Mutating a nanobody against transcription elongation factor Elf1

The target, Elf1 from Acidobacteriaceae (possibly a single domain of it): MPIDYERMLQYKTPLRCPDCGEQTFQTDAVLLSPSNLVEAECTNCGHPLTEEEIASQVSSITLGALKDMLAQ

The starting nanobody: QVKLEESGGGSVQTGGSLRLTCAASGRTSSIHLMGWFRQAPGKEREFVSGIDRNGVIIGYADSVKGRFTISRDNAKNTVDLQMNSLKPEDTAIYYCAAFAVTVDGGSLVVDPYWGQGTQVTVSS

Predicted structure:
Amino acid sequence: MPIDYERMLQYKTPLRCPDCGEQTFQTDAVLLSPSNLVEAECTNCGHPLTEEEIASQVSSITLGALKDMLAQ
Amino acid sequence: QVKLEESGGGSVQTGGSLRLTCAASGRTSSIHLMGWFRQAPGKEREFVSGIDRNGVIIGYADSVKGRFTISRDNAKNTVDLQMNSLKPEDTAIYYCAAFAVTVDGGSLVVDPYWGQGTQVTVSS
């Protein structure tokens, strides 16, 4: 089967507040997917995450993972 | 979690066409990017093409531009690679890849998944 356990551990990054850069958010939502983070608020500055901001960070980490695989 | 199955591989003569399909199953809503890689005998694995969940094409390897077309069907959770004007140097095992994104402990986690691969052989 195609699962490579060692490679599955490679790509984890904290979500960052686009206003202040801090990594901690507050929400009542159950966190299973990035879409659950819409309206989560930065605990440092209160910035509420938008769908577009979350999508931007998801795209960035996904492209980073692809670039790393290409370097092999 | 996510399972990928490739189909459409086989043998064809130079100048011929093949269409590869990758079908995703499982937690497919977490997939943000799908694509194709290939590995020819004696060569390193190379990126062929990718497409994101919005249908934006991430790119094509220079060696396949103008001949290969990637497309995505969100209703079927499939990604296709239409390969035209095939050449012997396109001979390789073609692997589907998917990049799922989930949340764990306040972090975004990218989990890559791979298919078993499908053989494409182009004879002169």
């Amino acid at each position: 089967m195609p699962i490579d356990y060692e490679r599955m551990l490679q790509y984890k990054t904290p979500l960052r507040c686009p206003d202040c850069g801090e990594q901690t958010f507050q929400t009542d939502a159950v966190l299973l997917s990035p879409s659950n983070l819409v309206e989560a608020e930065c605990t440092n500055c209160g910035h509420p995450l938008t769908e577009e901001e979350i999508a931007s960070q998801v795209s960035s980490i996904t492209l980073g993972a692809l670039k790393d695989m290409l370097a092999q | 979690q996510v399972k990928l199955e490739e189909s459409g591989g086989g043998s064809v003569q130079t100048g011929g066409s093949l269409r590869l399909t990758c079908a995703a199953s499982g937690r497919t809503s977490s997939i943000h990017l799908m694509g194709w890689f290939r590995q020819a005998p004696g060569k390193e694995r190379e990126f062929v093409s990718g497409i994101d969940r919005n249908g934006v094409i991430i790119g094509y390897a220079d060696s396949v531009k103008g001949r290969f077309t990637i497309s995505r069907d969100n209703a079927k959770n499939t990604v296709d690679l239409q390969m035209n004007s095939l050449k012997p140097e396109d001979t390789a095992i073609y692997y589907c890849a998917a990049f799922a994104v989930t949340v764990d402990g306040g972090s975004l986690v990218v989990d890559p998944y791979w298919g078993q691969g499908t053989q494409v052989t182009v004879s002169s």

The site combined a strand edge with a largely hydrophobic helical surface. The nanobody's CDR3 loop formed backbone hydrogen bonds with target Y11, T13 and L15, while CDR and framework side chains covered the target's helical stretch from Q57 to L70. Residues are numbered sequentially along each chain, not by an antibody scheme. Every structure and every effect on binding was computed rather than measured.

1. The first variant combined R to Y at position 27, S to L at position 30 and S to Y at position 107, and predicted affinity rose. In CDR3, S107 had touched only target K12, whereas the tyrosine also covered T13 and P14. In CDR1, L30 reached target S33 and Y27 found no lasting partner. The added packing may have outweighed the loss of the salt bridge between binder D104 and target K12. All three mutations were carried forward.

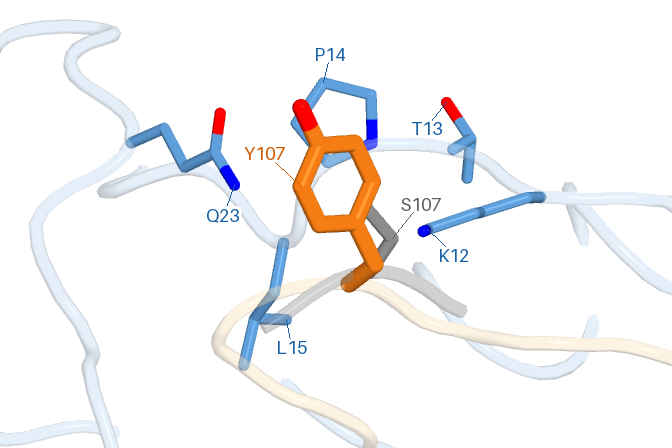
S to Y at position 107 near target K12, T13 and P14, with the old side chain gray, the new one orange and target residues blue. Dashes in these pictures mark polar contacts in a single prediction; the description keeps to bonds found in a majority of the models.

2. T to L at position 102 left predicted affinity about the same. This CDR3 residue grazed target L32 and P34 as threonine, and L31 and L32 as leucine. A more hydrophobic side chain presumably offered little while it stayed on the fringe. The mutation was not kept.

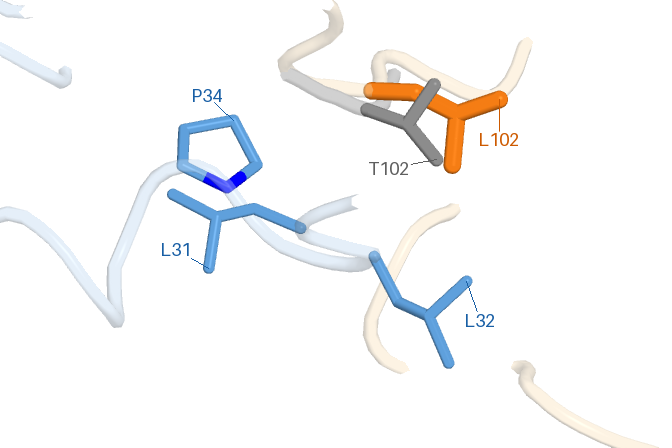
T to L at position 102, with target L31, L32 and P34.

3. Together, I to L at position 58, F to I at position 99 and T to V at position 102 were disfavored by the calculation and discarded. In CDR3, F99 had spanned target T62, A65, L66 and M69, but isoleucine reached only A65 and M69. CDR2 residue 58 shifted from target L63 to L66, and residue 102 stayed peripheral. Poorer coverage of the helix was a plausible cause.

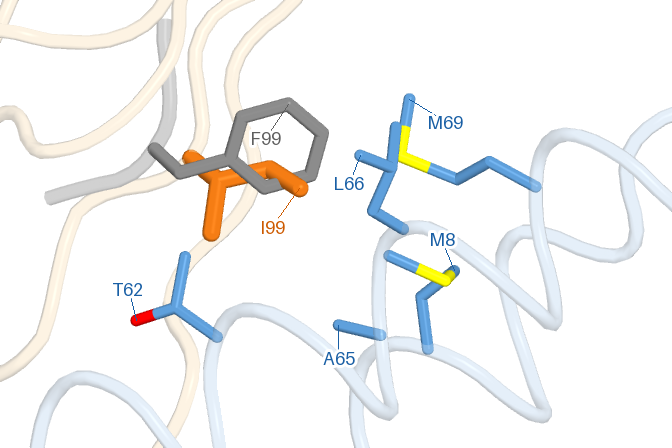
F to I at position 99, with target T62, A65, L66 and M69.

4. With G to E at position 106, Y to H at position 107 and V to T at position 110, all in CDR3, predicted affinity fell. The backbone bonds to target L15 and Y11 survived, but H107 lost target K12, and T110 traded packing against target Y11 for further hydrogen bonding to its backbone. E106 reached target T24 and the binder's D104 salt bridge returned, apparently without making up for the lost packing. The variant was dropped.

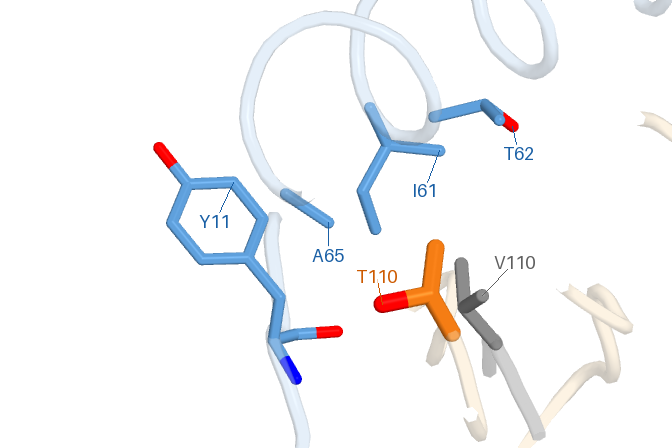
V to T at position 110, with target Y11, I61 and A65.

5. Y to R at position 27, S to D at position 29 and I to V at position 58 were jointly predicted to be helpful. In CDR1, the restored R27 and the new D29 brushed target L31 and S33 respectively, where their predecessors had no stable contact. Binder V58 rested on target L63, as isoleucine had. These small differences did not explain the gain, but the variant became the best design so far.

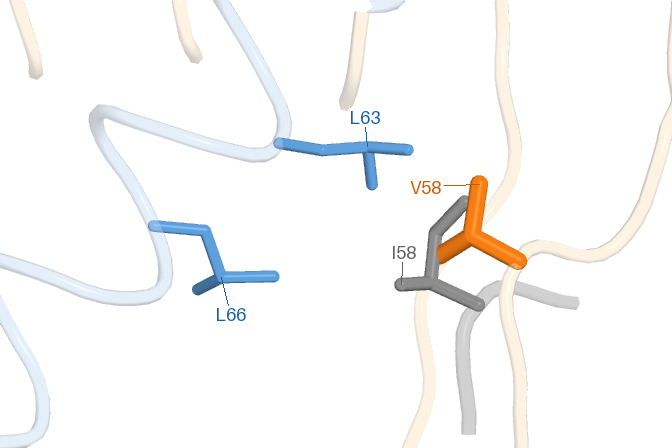
I to V at position 58, with target L63 and L66.

6. R to V at position 27, G to N at position 105 and V to L at position 110 lowered predicted affinity and were not retained. V27 lost the light touch on target L31, and N105 remained marginal. L110 kept its backbone bond and exchanged contact with target T62 for Y11, while binder F99, L108 and W114 lost target L66, I61 and M69 respectively. The longer leucine may have disturbed the fit of its neighbors against the helix.

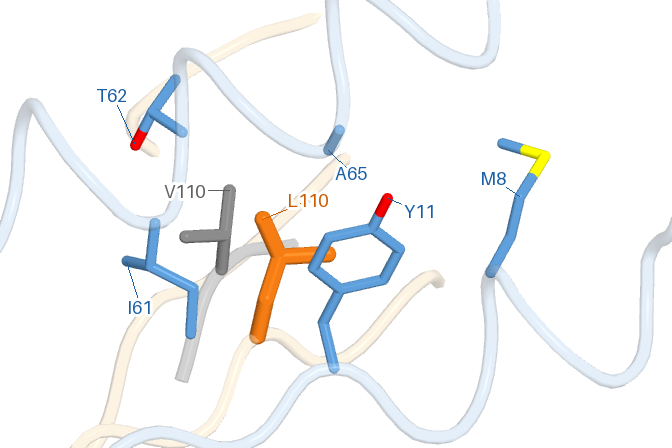
V to L at position 110, with target Y11, I61, T62 and A65.

7. The next variant carried T to F at position 102, D to S at position 104 and V to M at position 110, and predicted affinity fell sharply. V110 had nestled against target I61, T62 and A65, of which methionine kept only A65. Residue 102 moved from target L31 to V30, S104 had no lasting partner, and binder V58 and W114 lost helix contacts. A long, flexible side chain may have fitted poorly at position 110, though its effect was not isolated. The variant was set aside.

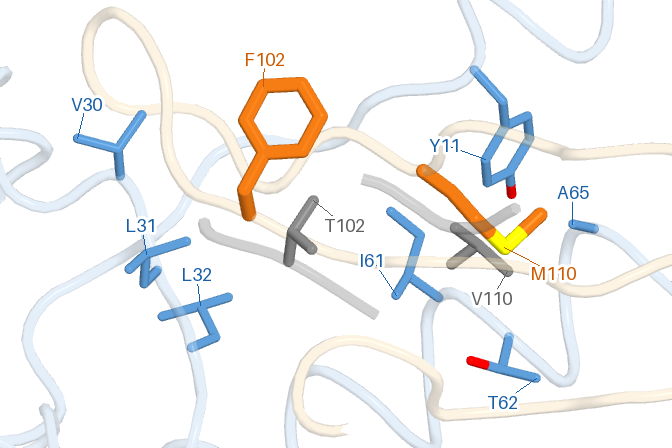
V to M at position 110 and T to F at position 102, with target V30, L31, I61, T62 and A65.

8. Y to S at position 107, on its own, was predicted to be harmful. Tyrosine had lain across target K12, T13, P14 and Q23, whereas serine reached only K12, and binder G106 lost its hydrogen bond to target Q23. The binder's D104 salt bridge reappeared, which suggested that a broad ring over the strand was worth more than that charge pair. Y107 stayed.

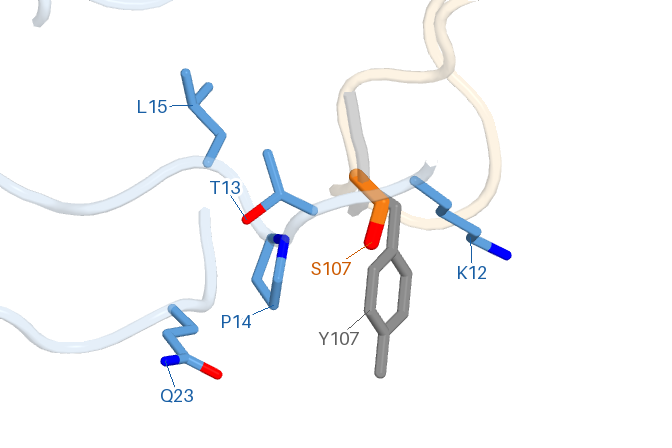
Y to S at position 107, with target K12, T13, P14 and Q23.

9. P to T at position 112 raised predicted affinity. Near the end of CDR3, proline had by this stage no persistent contact, while threonine leaned on target M69. Elsewhere, binder Q1 met target L31 and binder R27 hydrogen-bonded to that residue's backbone. Replacing proline frees a backbone NH and relaxes the chain, which may have helped the loop settle. The mutation was carried forward.

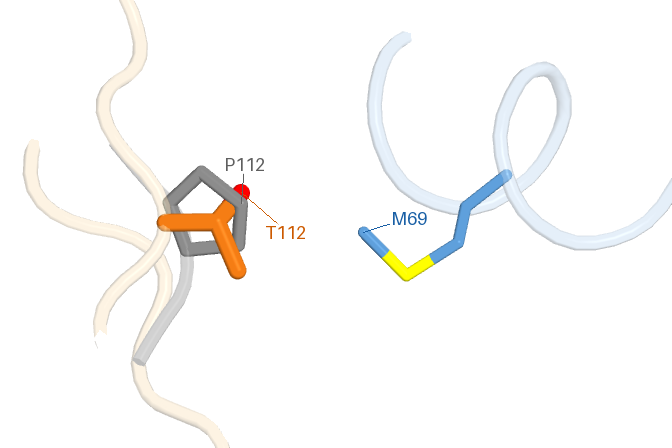
P to T at position 112, with target M69.

10. V to I at position 101, G to D at position 106 and V to I at position 110 were strongly disfavored by the calculation and dropped. Previously, V101 had touched target P34 and V58, G106 had hydrogen-bonded to target L15 and Q23, and V110 had sat against target I61 and A65. The variant could not be placed reliably, so crowding by the isoleucines or loss of glycine's flexibility remained only guesses.

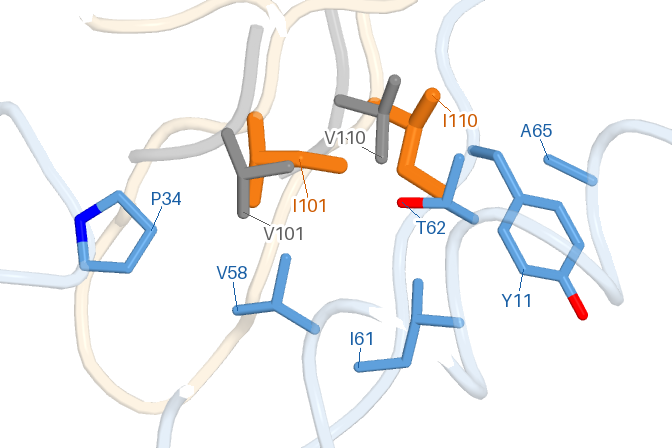
V to I at positions 110 and 101, with target Y11, P34, V58, I61 and A65.

11. H to S at position 32, I to V at position 57 and D to S at position 111 were favored by the calculation. In CDR1, H32 had rested on target V58, whereas serine touched and hydrogen-bonded to target T62. In CDR3, S111 hydrogen-bonded to target Q10, where aspartate had lacked a steady partner. CDR2 residue 57 stayed out of contact. Small hydroxyl side chains seemed to suit these polar spots, though neither could be credited alone. This became the best design so far.

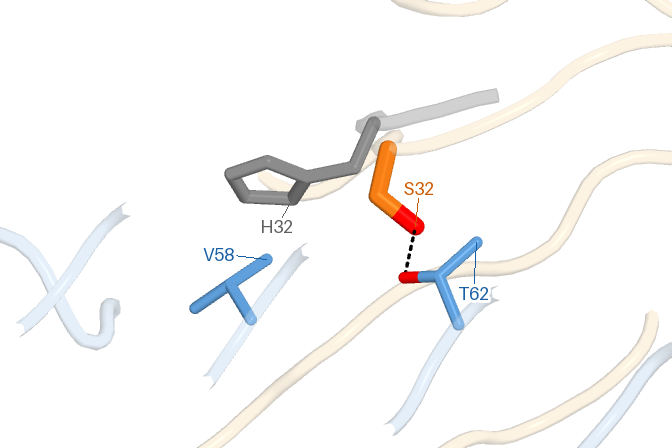
H to S at position 32, with target V58 and T62.

12. After F to V at position 99, T to F at position 102 and V to I at position 109, predicted affinity fell steeply. V99 touched target T62 and A65 but no longer reached L66 or M69. F102 kept target L31, and I109 kept target Q10 and K12. Although other contacts also shifted, the result resembled variant 3 in suggesting that a small branched residue could not replace the ring at position 99. None of the mutations was kept.

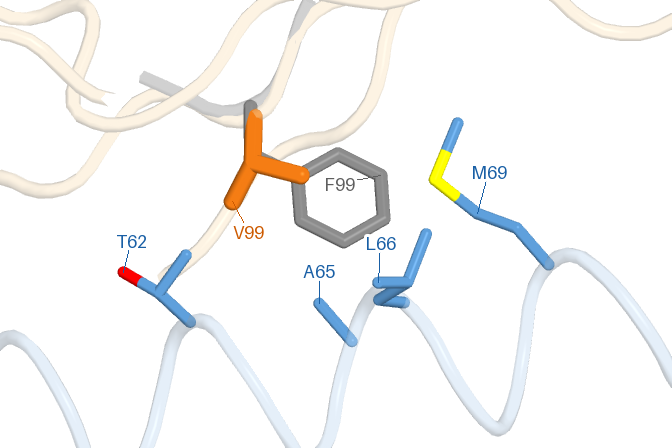
F to V at position 99, with target T62, A65, L66 and M69.

13. The combination of R to E at position 27, Y to F at position 107 and V to S at position 110 was predicted to be harmful and was discarded. F107 preserved the ring's contacts with target K12, T13 and P14. However, E27 lost arginine's hydrogen bond to the backbone of target L31, and the small, polar S110 lost target A65. Those losses seemed the likelier causes.

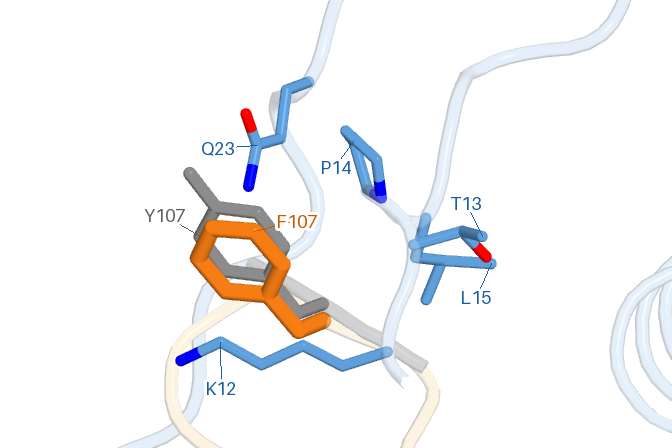
Y to F at position 107, with target K12, T13 and P14.

14. F to K at position 99, L to Y at position 108 and S to A at position 111 brought a large fall in predicted affinity. No dependable binding arrangement emerged, and the variant was dropped. In CDR3, L108 had occupied a pocket lined by target L15, P34, Q57 and I61, which tyrosine may have overfilled. Lysine would also have brought charge to a hydrophobic patch, and alanine lacked the hydroxyl to bond with target Q10.

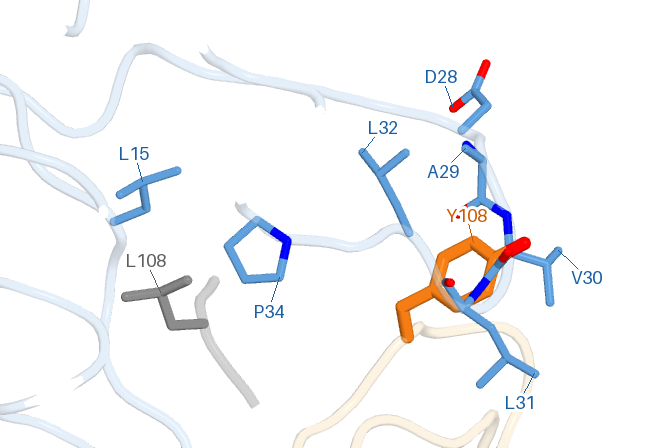
L to Y at position 108, with the variant laid onto the earlier design's pose and target L15, L31, L32 and P34 shown.

15. L to P at position 108, alone, was predicted to be very harmful. Proline retained a backbone bond with target T13 and contact with L15 and I61, but lost P34 and Q57. Binder R27 and T102 also let go of target L31. The short, rigid ring probably underfilled the pocket and altered the loop's shape, and leucine was retained.

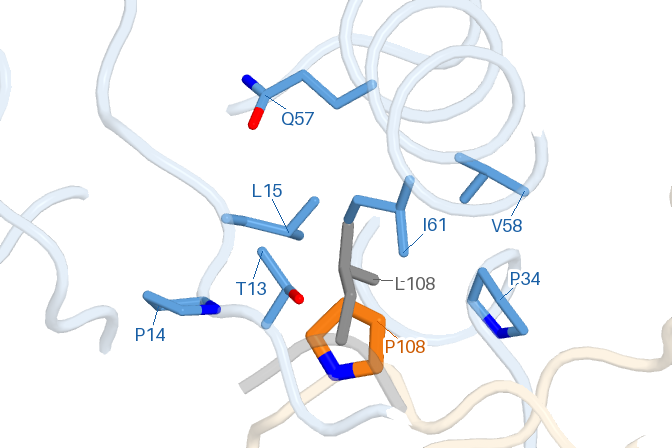
L to P at position 108, with target T13, L15, P34, Q57 and I61.

16. V to S at position 103, L to F at position 108 and V to A at position 110 were heavily disfavored by the calculation and not adopted. In CDR3, V103 had nestled among target T27, L32, P34 and L37, while L108 filled its pocket and V110 met target I61 and A65. The variant's placement was too uncertain to read contacts from. Shrinking both valines while enlarging the leucine may have spoiled the hydrophobic fit.

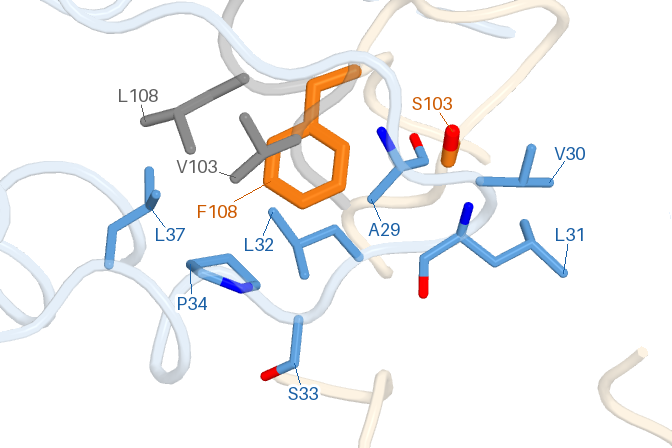
L to F at position 108 and V to S at position 103, laid onto the earlier design's pose, with target L32, P34 and L37.

17. L to N at position 108 lowered predicted affinity greatly and was not kept. Like proline, asparagine held the backbone bond with target T13 and still touched L15 and I61, but lost P34 and Q57. Because asparagine lacks proline's rigidity, this pointed to leucine's size and hydrophobicity as the important features. A polar amide is generally costly to bury among nonpolar residues.

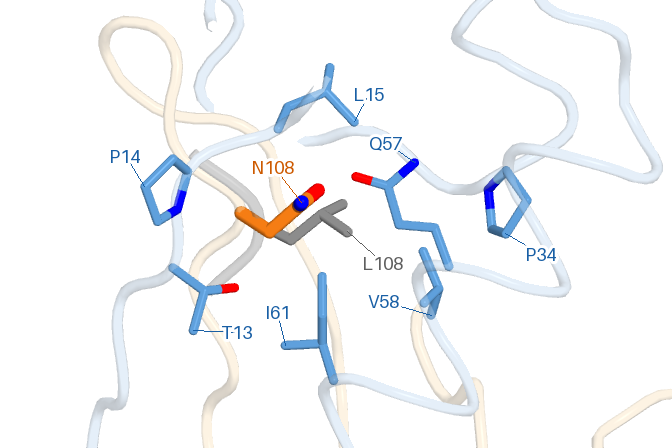
L to N at position 108, with target T13, L15, P34, Q57 and I61.

The best design overall was variant 11, which also carried the changes from variants 1, 5 and 9. It differed from the start at D29, L30, S32, V57, V58, Y107, S111 and T112. Its interface was modelled with confidence, and its predicted affinity was far above that of the starting nanobody.

The final sequence: QVKLEESGGGSVQTGGSLRLTCAASGRTDLISLMGWFRQAPGKEREFVSGIDRNGVVVGYADSVKGRFTISRDNAKNTVDLQMNSLKPEDTAIYYCAAFAVTVDGGYLVVSTYWGQGTQVTVSS

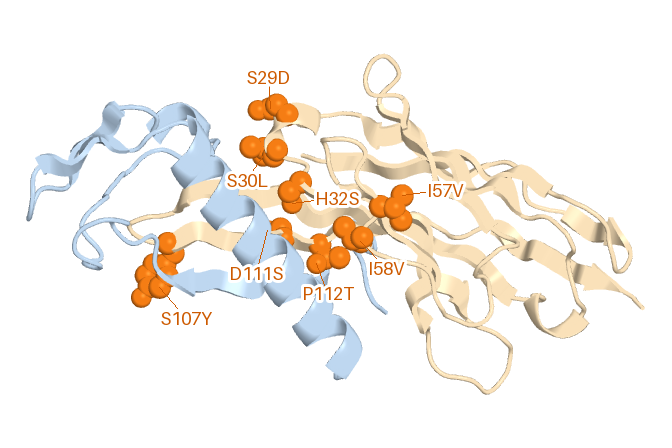
The whole final complex, with the target pale blue, the binder pale orange and side chains that differ from the start as orange spheres.

For this target, the predictions favored a CDR3 that paired with the strand while fitting hydrophobic side chains against the helices. Binder G106, L108, V110 and T112 made backbone bonds with target L15, T13, Y11 and L9 respectively. That pairing was not enough by itself, since several disfavored variants kept their backbone bonds. Single mutations gave the clearest preferences: leucine in the pocket at position 108, tyrosine's ring over serine at 107, and threonine over proline at 112.

Combined mutations suggested, less certainly, phenylalanine at binder position 99, compact valines at 101, 103 and 110, and small hydrogen-bonding residues at 32 and 111. Framework F37, F47 and W114 covered the target helix around L66, M69 and L70, but were never varied. The predictions argued against shortening L108 or making it polar, removing the rings at 99 and 107, changing the size or polarity of V110, and giving up close packing for a salt bridge to target K12.